# Reading a minibinder interface on a C39 peptidase domain

Our target is a cysteine peptidase family C39 domain-containing protein from Desulfuromonadales, and our starting design is an 88-residue helical minibinder.

Target sequence: MAQQAGNDCGPAALASLLAHRGRDIPLEQIEGYVYDERLGGSLLADMQNFAQGQGLETRTGRGDIALLRRMVDAGRPVAVLVEMGFGPLRRPHYLVVFGYDAERFLVHDGRTAGLFMASEELQRRWETMNRLYLYLP

Starting design: MSKKDKKKVLEEVEKLIEAAKKVGFDERDKELHEAIKKALSGRKKPPTKEEVEQVKIKIFDIVAQGVLLQDEELALEMISDTLDEAGQ

The predicted pose of the binder on its target:
């Protein structure tokens, strides 16, 4: 029995990065590797390890807005760990950054069409999560 | 790694958790980095710069998520496991 991970955004974000590099991996396979039941989510390290197991190089670290813009300009989507929600209902969430304009970033969660997020909002939500990122060079 | 060196890393993680609640993670970056480097230096194969950085990034990730989820005990358990694995 495969368990649906409808609210676990990490595997979907990683699937998107892998697909960008020509790796079409079933979501269930990614979930089985990266989803941590105690955490109720996924760690960037496990996502990185999975991508490395597919033969891909990875980059992780703490970044800034300029890094996001440089990677988008280079055609490299960036997964970022942000907080979503408000007050005591905030939860970790992964977004994939794949576009920007002067005031906003274009992001998605691995499932839906992109939406714009103000740069100030992304920066704030990303800062809470230590500005952690993953991309595939 | 020695028990003393692991304890020092966990002490820095506790300080990082408190910093994350108030001002963010940058305040404790260098202290955590040095504690990890020292703890891993007792391995048969010395750590590379990249290995130390990757352990640190994993710890940052665990702390950030644990603090947001209000489950700091889980964060410390996962970090203790991380250190045990890295110290092999």
């Amino acid at each position: 029995m495969a368990q649906q991970a409808g609210n676990d955004c990490g595997p979907a974000a990683l699937a998107s990065l892998l697909a960008h590099r020509g790796r079409d991996i079933p979501l269930e396979q990614i979930e089985g590797y990266v989803y941590d039941e105690r955490l109720g989510g996924s760690l960037l390290a496990d996502m990185q390890n999975f991508a490395q197991g597919q033969g891909l190089e990875t980059r992780t670290g703490r970044g800034d807005i300029a890094l996001l813009r440089r990677m988008v300009d280079a055609g490299r989507p960036v997964a970022v760990l942000v907080e979503m929600g408000f007050g005591p209902l905030r939860r970790p969430h992964y977004l994939v950054v794949f576009g920007y304009d002067a005031e906003r970033f274009l992001v998605h969660d691995g499932r839906t069409a992109g939406l714009f997020m103000a740069s100030e909002e992304l920066q704030r939500r990303w800062e809470t999560m230590n500005r952690l990122y993953l991309y595939l060079p | 790694m020695s028990k003393k060196d692991k304890k020092k890393v966990l002490e820095e993680v506790e300080k990082l958790i408190e910093a994350a609640k108030k001002v963010g993670f940058d305040e404790r970056d260098k202290e955590l980095h040095e504690a990890i480097k020292k703890a891993l230096s007792g391995r048969k194969k010395p750590p590379t710069k990249e290995e130390v950085e990757q352990v640190k990034i994993k710890i940052f990730d665990i702390v950030a998520q644990g603090v947001l989820l209000q489950d700091e005990e889980l964060a410390l358990e996962m970090i203790s496991d991380t250190l045990d694995e890295a110290g092999q």

The binder's helix 3 lies across the target, meeting a largely hydrophobic surface that includes L43, L81, P92, M129 and L132. On one flank, helix 2 brings the binder's D26 and D29 to the target's R62. On the other, helix 4 brings the binder's L74 and D81 to the target's R38.

Every structure and binding change we discuss comes from computation, and none from experiment. Each variant makes one substitution in the binder and is compared with the incumbent, the best design so far.

## Along helix 3

We begin with Q54S, at a glutamine that hydrogen-bonds to the target's Q48. On this prediction, binding would be much weaker. The model cannot place the variant with confidence, perhaps because serine is too short to reach that partner.

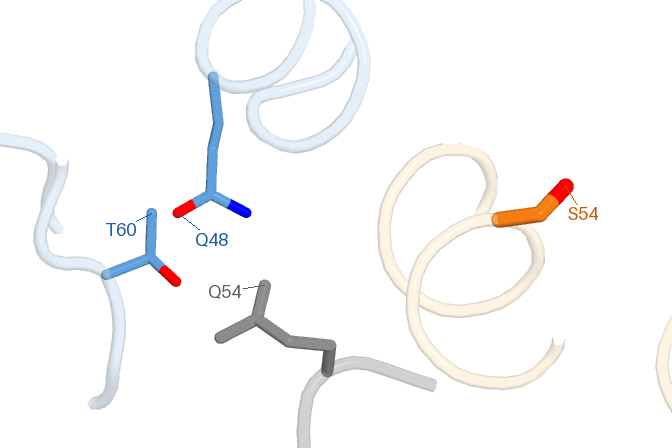
Q54S laid onto the incumbent's pose near Q48 and T60, with the old side chain gray, the new one orange and target residues blue. Dashes in these pictures mark polar contacts in a single prediction; the text goes by what most predictions agree on, which may be fewer bonds.

I62V trims an isoleucine that rests against the target's L43. Under this substitution, predicted affinity goes down. Valine still touches L43, but with one carbon fewer it probably covers the leucine less well.

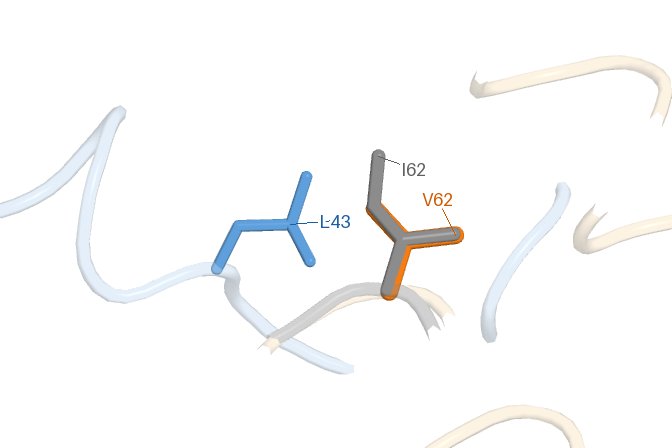
I62V beside the target's L43.

A64F puts an aromatic ring where alanine meets the target's M129. This variant is predicted to be affinity-lowering. The ring keeps M129 and reaches the target's N130, while the binder's F60 loses its own contact with N130. The newcomer seems to compete with its neighbor.

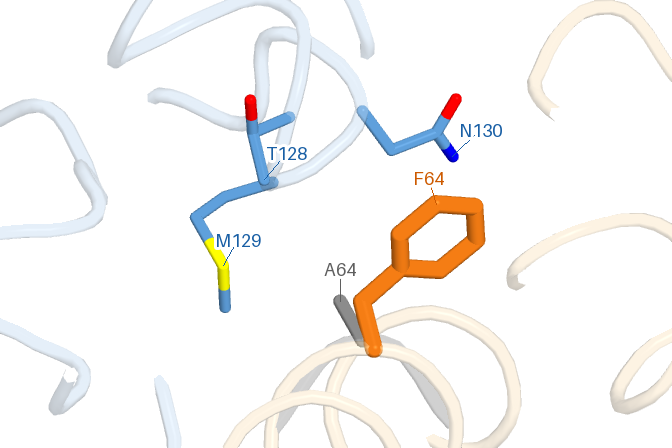
A64F with the target's T128, M129 and N130.

D61I replaces an aspartate that lies against the target's L43 and L132 and hydrogen-bonds to the backbone of L44. The model expects far weaker binding and finds no reliable pose. Isoleucine might look suited to all those leucines, but its side chain cannot hydrogen-bond, which is the likely cost.

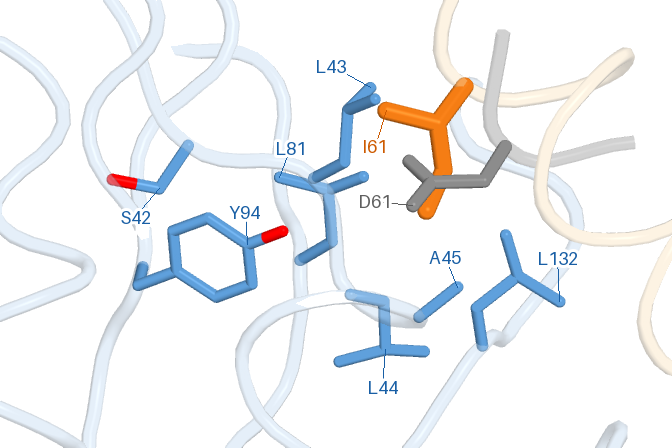
D61I among target residues including L43, L44 and L132.

F60Y adds a hydroxyl to the ring that sits against the target's R62 and N130. Computed affinity drops sharply, and the binder's placement becomes uncertain. The site may have neither room nor a partner for that hydroxyl.

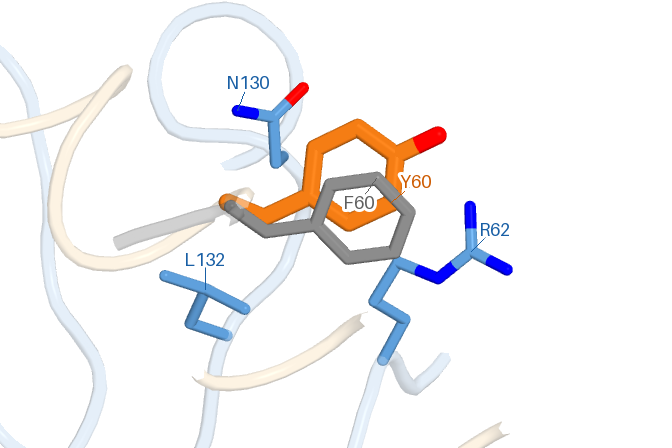
F60Y with the target's R62, N130 and L132.

## The loop before helix 2

V23G removes the side chain of a loop valine that has no steady contact with the target. The variant comes out as strongly affinity-lowering in the prediction, with no dependable pose. Contacts do not explain this, though glycine may loosen the loop that positions helix 2.

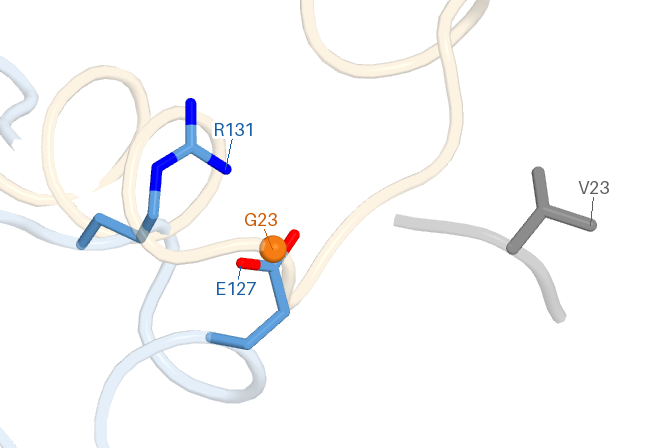
V23G laid onto the incumbent's pose near the target's E127 and R131.

## Helix 3, from Q54 to A64

Q54N shortens the glutamine bonded to the target's Q48 while keeping its amide. On this prediction, the substitution would weaken binding greatly. Asparagine makes no lasting target contact, and the binder's D26 and D29 both lose their salt bridges to R62. Taken with serine, this suggests that reach matters here, and that this bond may help seat the wider interface.

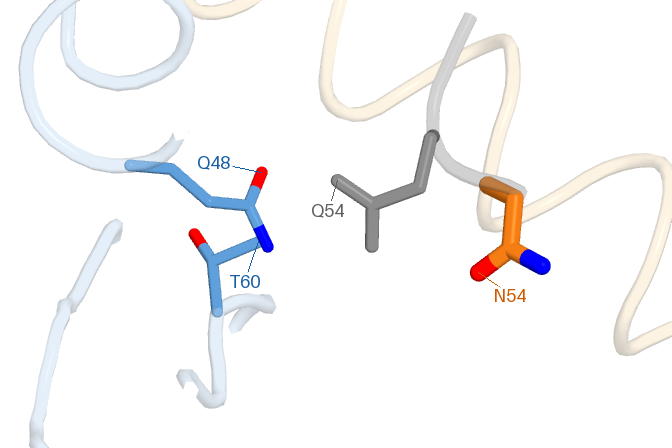
Q54N with the target's Q48 and T60.

I57S changes an isoleucine that lies over the target's G61. Predicted affinity falls steeply, and no convincing pose emerges. Glycine leaves the face of a strand exposed, and a bulky hydrophobic residue presumably covers it in a way that serine cannot.

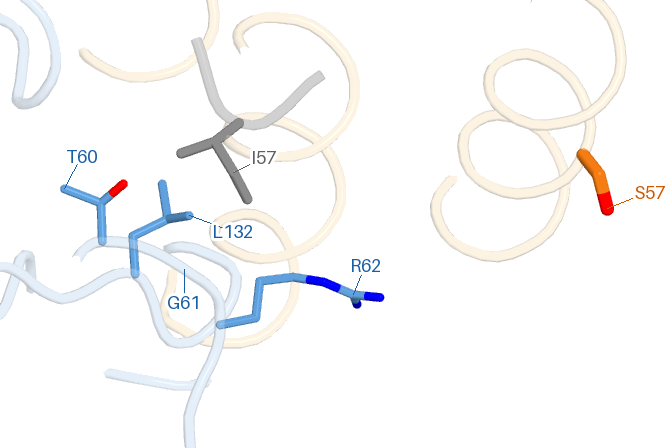
I57S laid onto the incumbent's pose near the target's T60, G61, R62 and L132.

A64N gives an amide to the alanine facing the target's M129. The model classes this variant as severely affinity-lowering and cannot settle on a pose. Asparagine is larger, polar and less comfortable in a helix, and any of these could count against it.

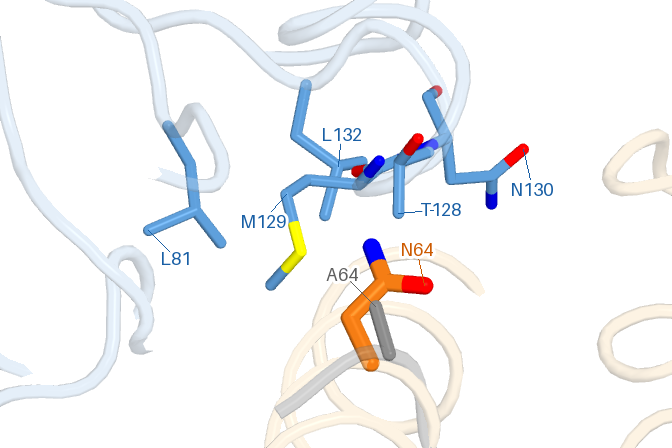
A64N laid onto the incumbent's pose near target residues including L81, M129 and L132.

D61V puts valine in place of the aspartate bonded to the backbone of the target's L44. Binding is predicted to be much weaker, with no trustworthy placement. Valine is close to aspartate in size, so lost polar chemistry is a likelier cause than bulk.

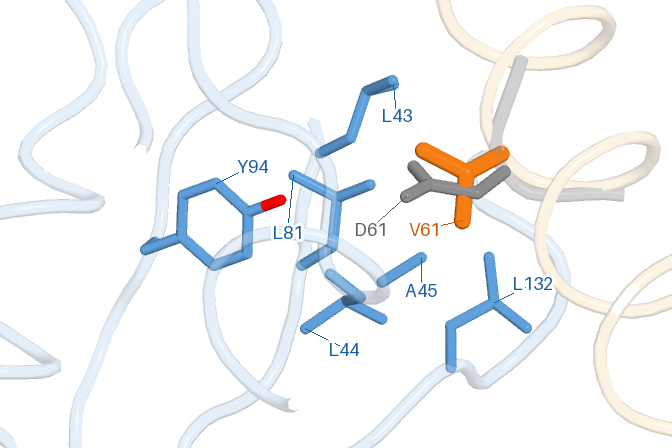
D61V among target residues including L43, L44 and L132.

F60S takes away the ring that contacts the target's R62 and N130. Under this substitution, modelled affinity goes far down, and the pose is left in doubt. Serine probably leaves a gap. Since tyrosine also fares badly, the site appears to want both the shape and the nonpolar edge of phenylalanine.

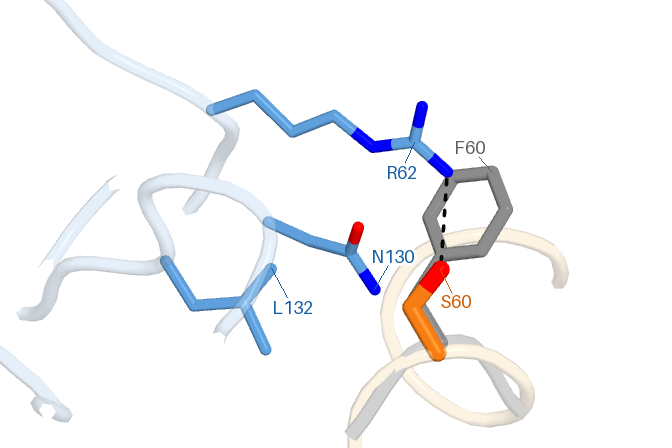
F60S with the target's R62, N130 and L132.

## Helix 4 and the loop leading into it

I79A shrinks a helix 4 isoleucine that makes no steady target contact. This variant is predicted to be affinity-enhancing, and it becomes the incumbent, so the variants that follow carry A79. Alanine does not engage the target either, but the binder's V23 now rests against the target's E127 and T128. The effect looks indirect, perhaps a shift in how the binder's helices settle together.

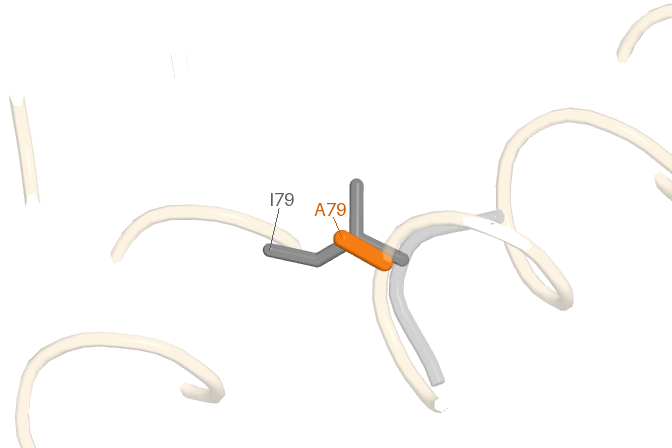
I79A, with no target residue close enough to be drawn.

Q70M changes a loop glutamine that only grazes the target's P88. On this prediction, binding would be weaker. Methionine finds no steady partner. Elsewhere, the binder's I57 gains contact with the target's R62, and the binder's K56 is no longer near that like charge. Both sound helpful, so the contacts leave this outcome unexplained.

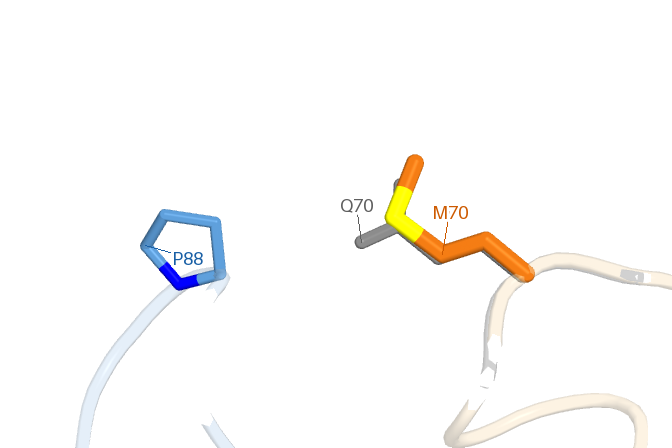
Q70M near the target's P88.

## The surface around L132, R62 and M129

D61F replaces the aspartate that, in this incumbent, touches the target's L43, L44 and L132 and bonds to the L44 backbone. Expected affinity drops a long way, and the model offers no credible pose. Hydrophobic residues of different sizes now give the same result, which points to the hydrogen bond as the missing ingredient.

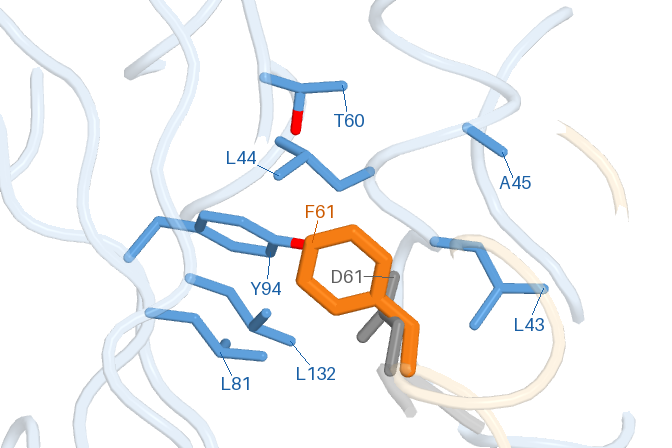
D61F among target residues including L43, L44, Y94 and L132.

D26E lengthens the aspartate that forms salt bridges with the target's R62 and R131. The prediction marks this variant as affinity-lowering. Glutamate keeps both bridges and adds packing against R62, while the binder's K56 again parts from that arginine. The contacts show no obvious loss, though a more flexible side chain may cost more to hold in place.

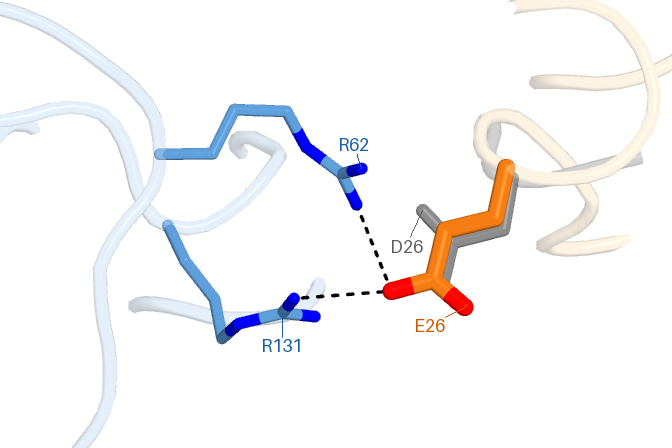
D26E with the target's R62 and R131.

A64V adds two methyl groups to the alanine against the target's M129. The model expects much weaker binding, although valine keeps that contact. Its branching close to the backbone may strain the helix or crowd the interface. All the replacements tried here trail alanine, but the largest does least harm, so size alone cannot be the explanation.

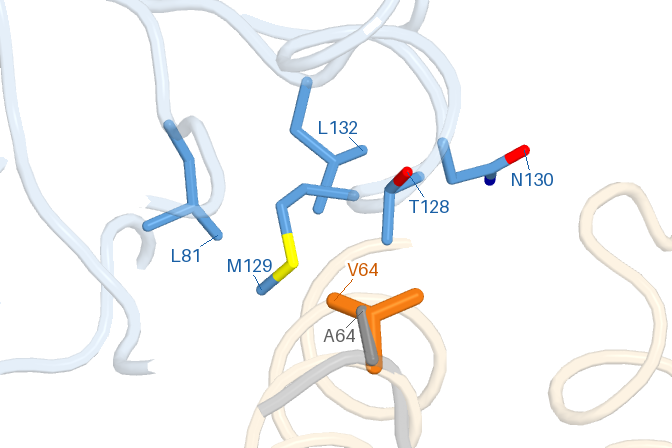
A64V near target residues including L81, M129 and L132.

F25W enlarges the helix 2 ring that touches the target's N130. Under this substitution, predicted affinity goes up, and the variant becomes the incumbent. Tryptophan lies against M129 and N130 and hydrogen-bonds to the backbone at E127 and T128, while the binder's K56 is no longer close to R62. The indole likely suits this spot because it offers a broader face and an NH donor, which can meet the exposed carbonyls at the end of a target helix.

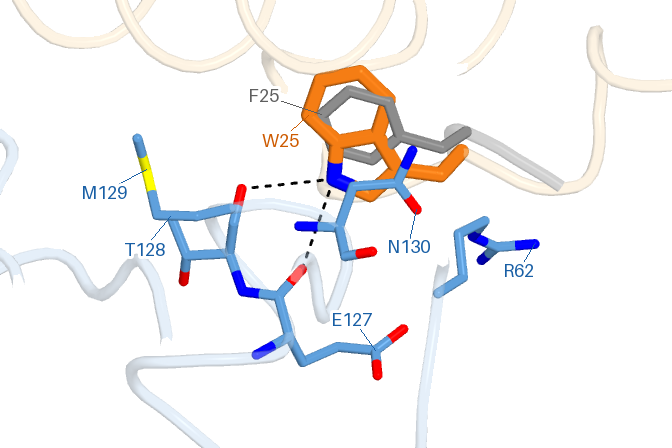
F25W with the target's R62, E127, T128, M129 and N130.

## What this target wants

The best design overall carries I79A and F25W. Its modelled interface is confident, and it is predicted to bind far better than the starting design.

Final design: MSKKDKKKVLEEVEKLIEAAKKVGWDERDKELHEAIKKALSGRKKPPTKEEVEQVKIKIFDIVAQGVLLQDEELALEMASDTLDEAGQ

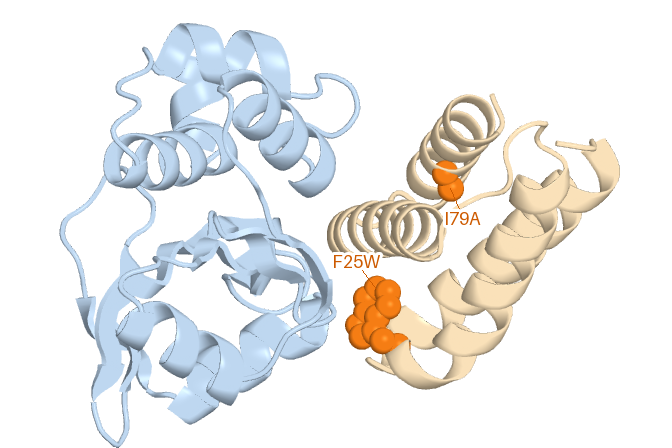
The whole final complex, with the target pale blue, the binder pale orange and the side chains that differ from the start as orange spheres.

The predictions favor a closely fitted helix 3. They want glutamine's reach at binder position 54, bulky isoleucines at 57 and 62, phenylalanine at 60 and a small alanine at 64. At 61 they favor aspartate, with its bond to the target's backbone, despite the hydrophobic surroundings.

On the helix 2 flank, they favor tryptophan at 25 for both packing and hydrogen bonding, and the shorter acid at 26 facing the target's R62. Valine at 23, glutamine at 70 and alanine at 79 are also preferred, possibly for indirect reasons. The binder's D29, K58, Q65, L68, L69, L74, M78 and D81 contribute contacts too, but go untested.

The predictions argue against shortening 54, 57 or 62, putting a hydroxyl-bearing residue at 60, making 61 hydrophobic, enlarging 64 or placing glycine at 23. Even a substitution that looks conservative has to match the reach, shape and hydrogen bonding of its site.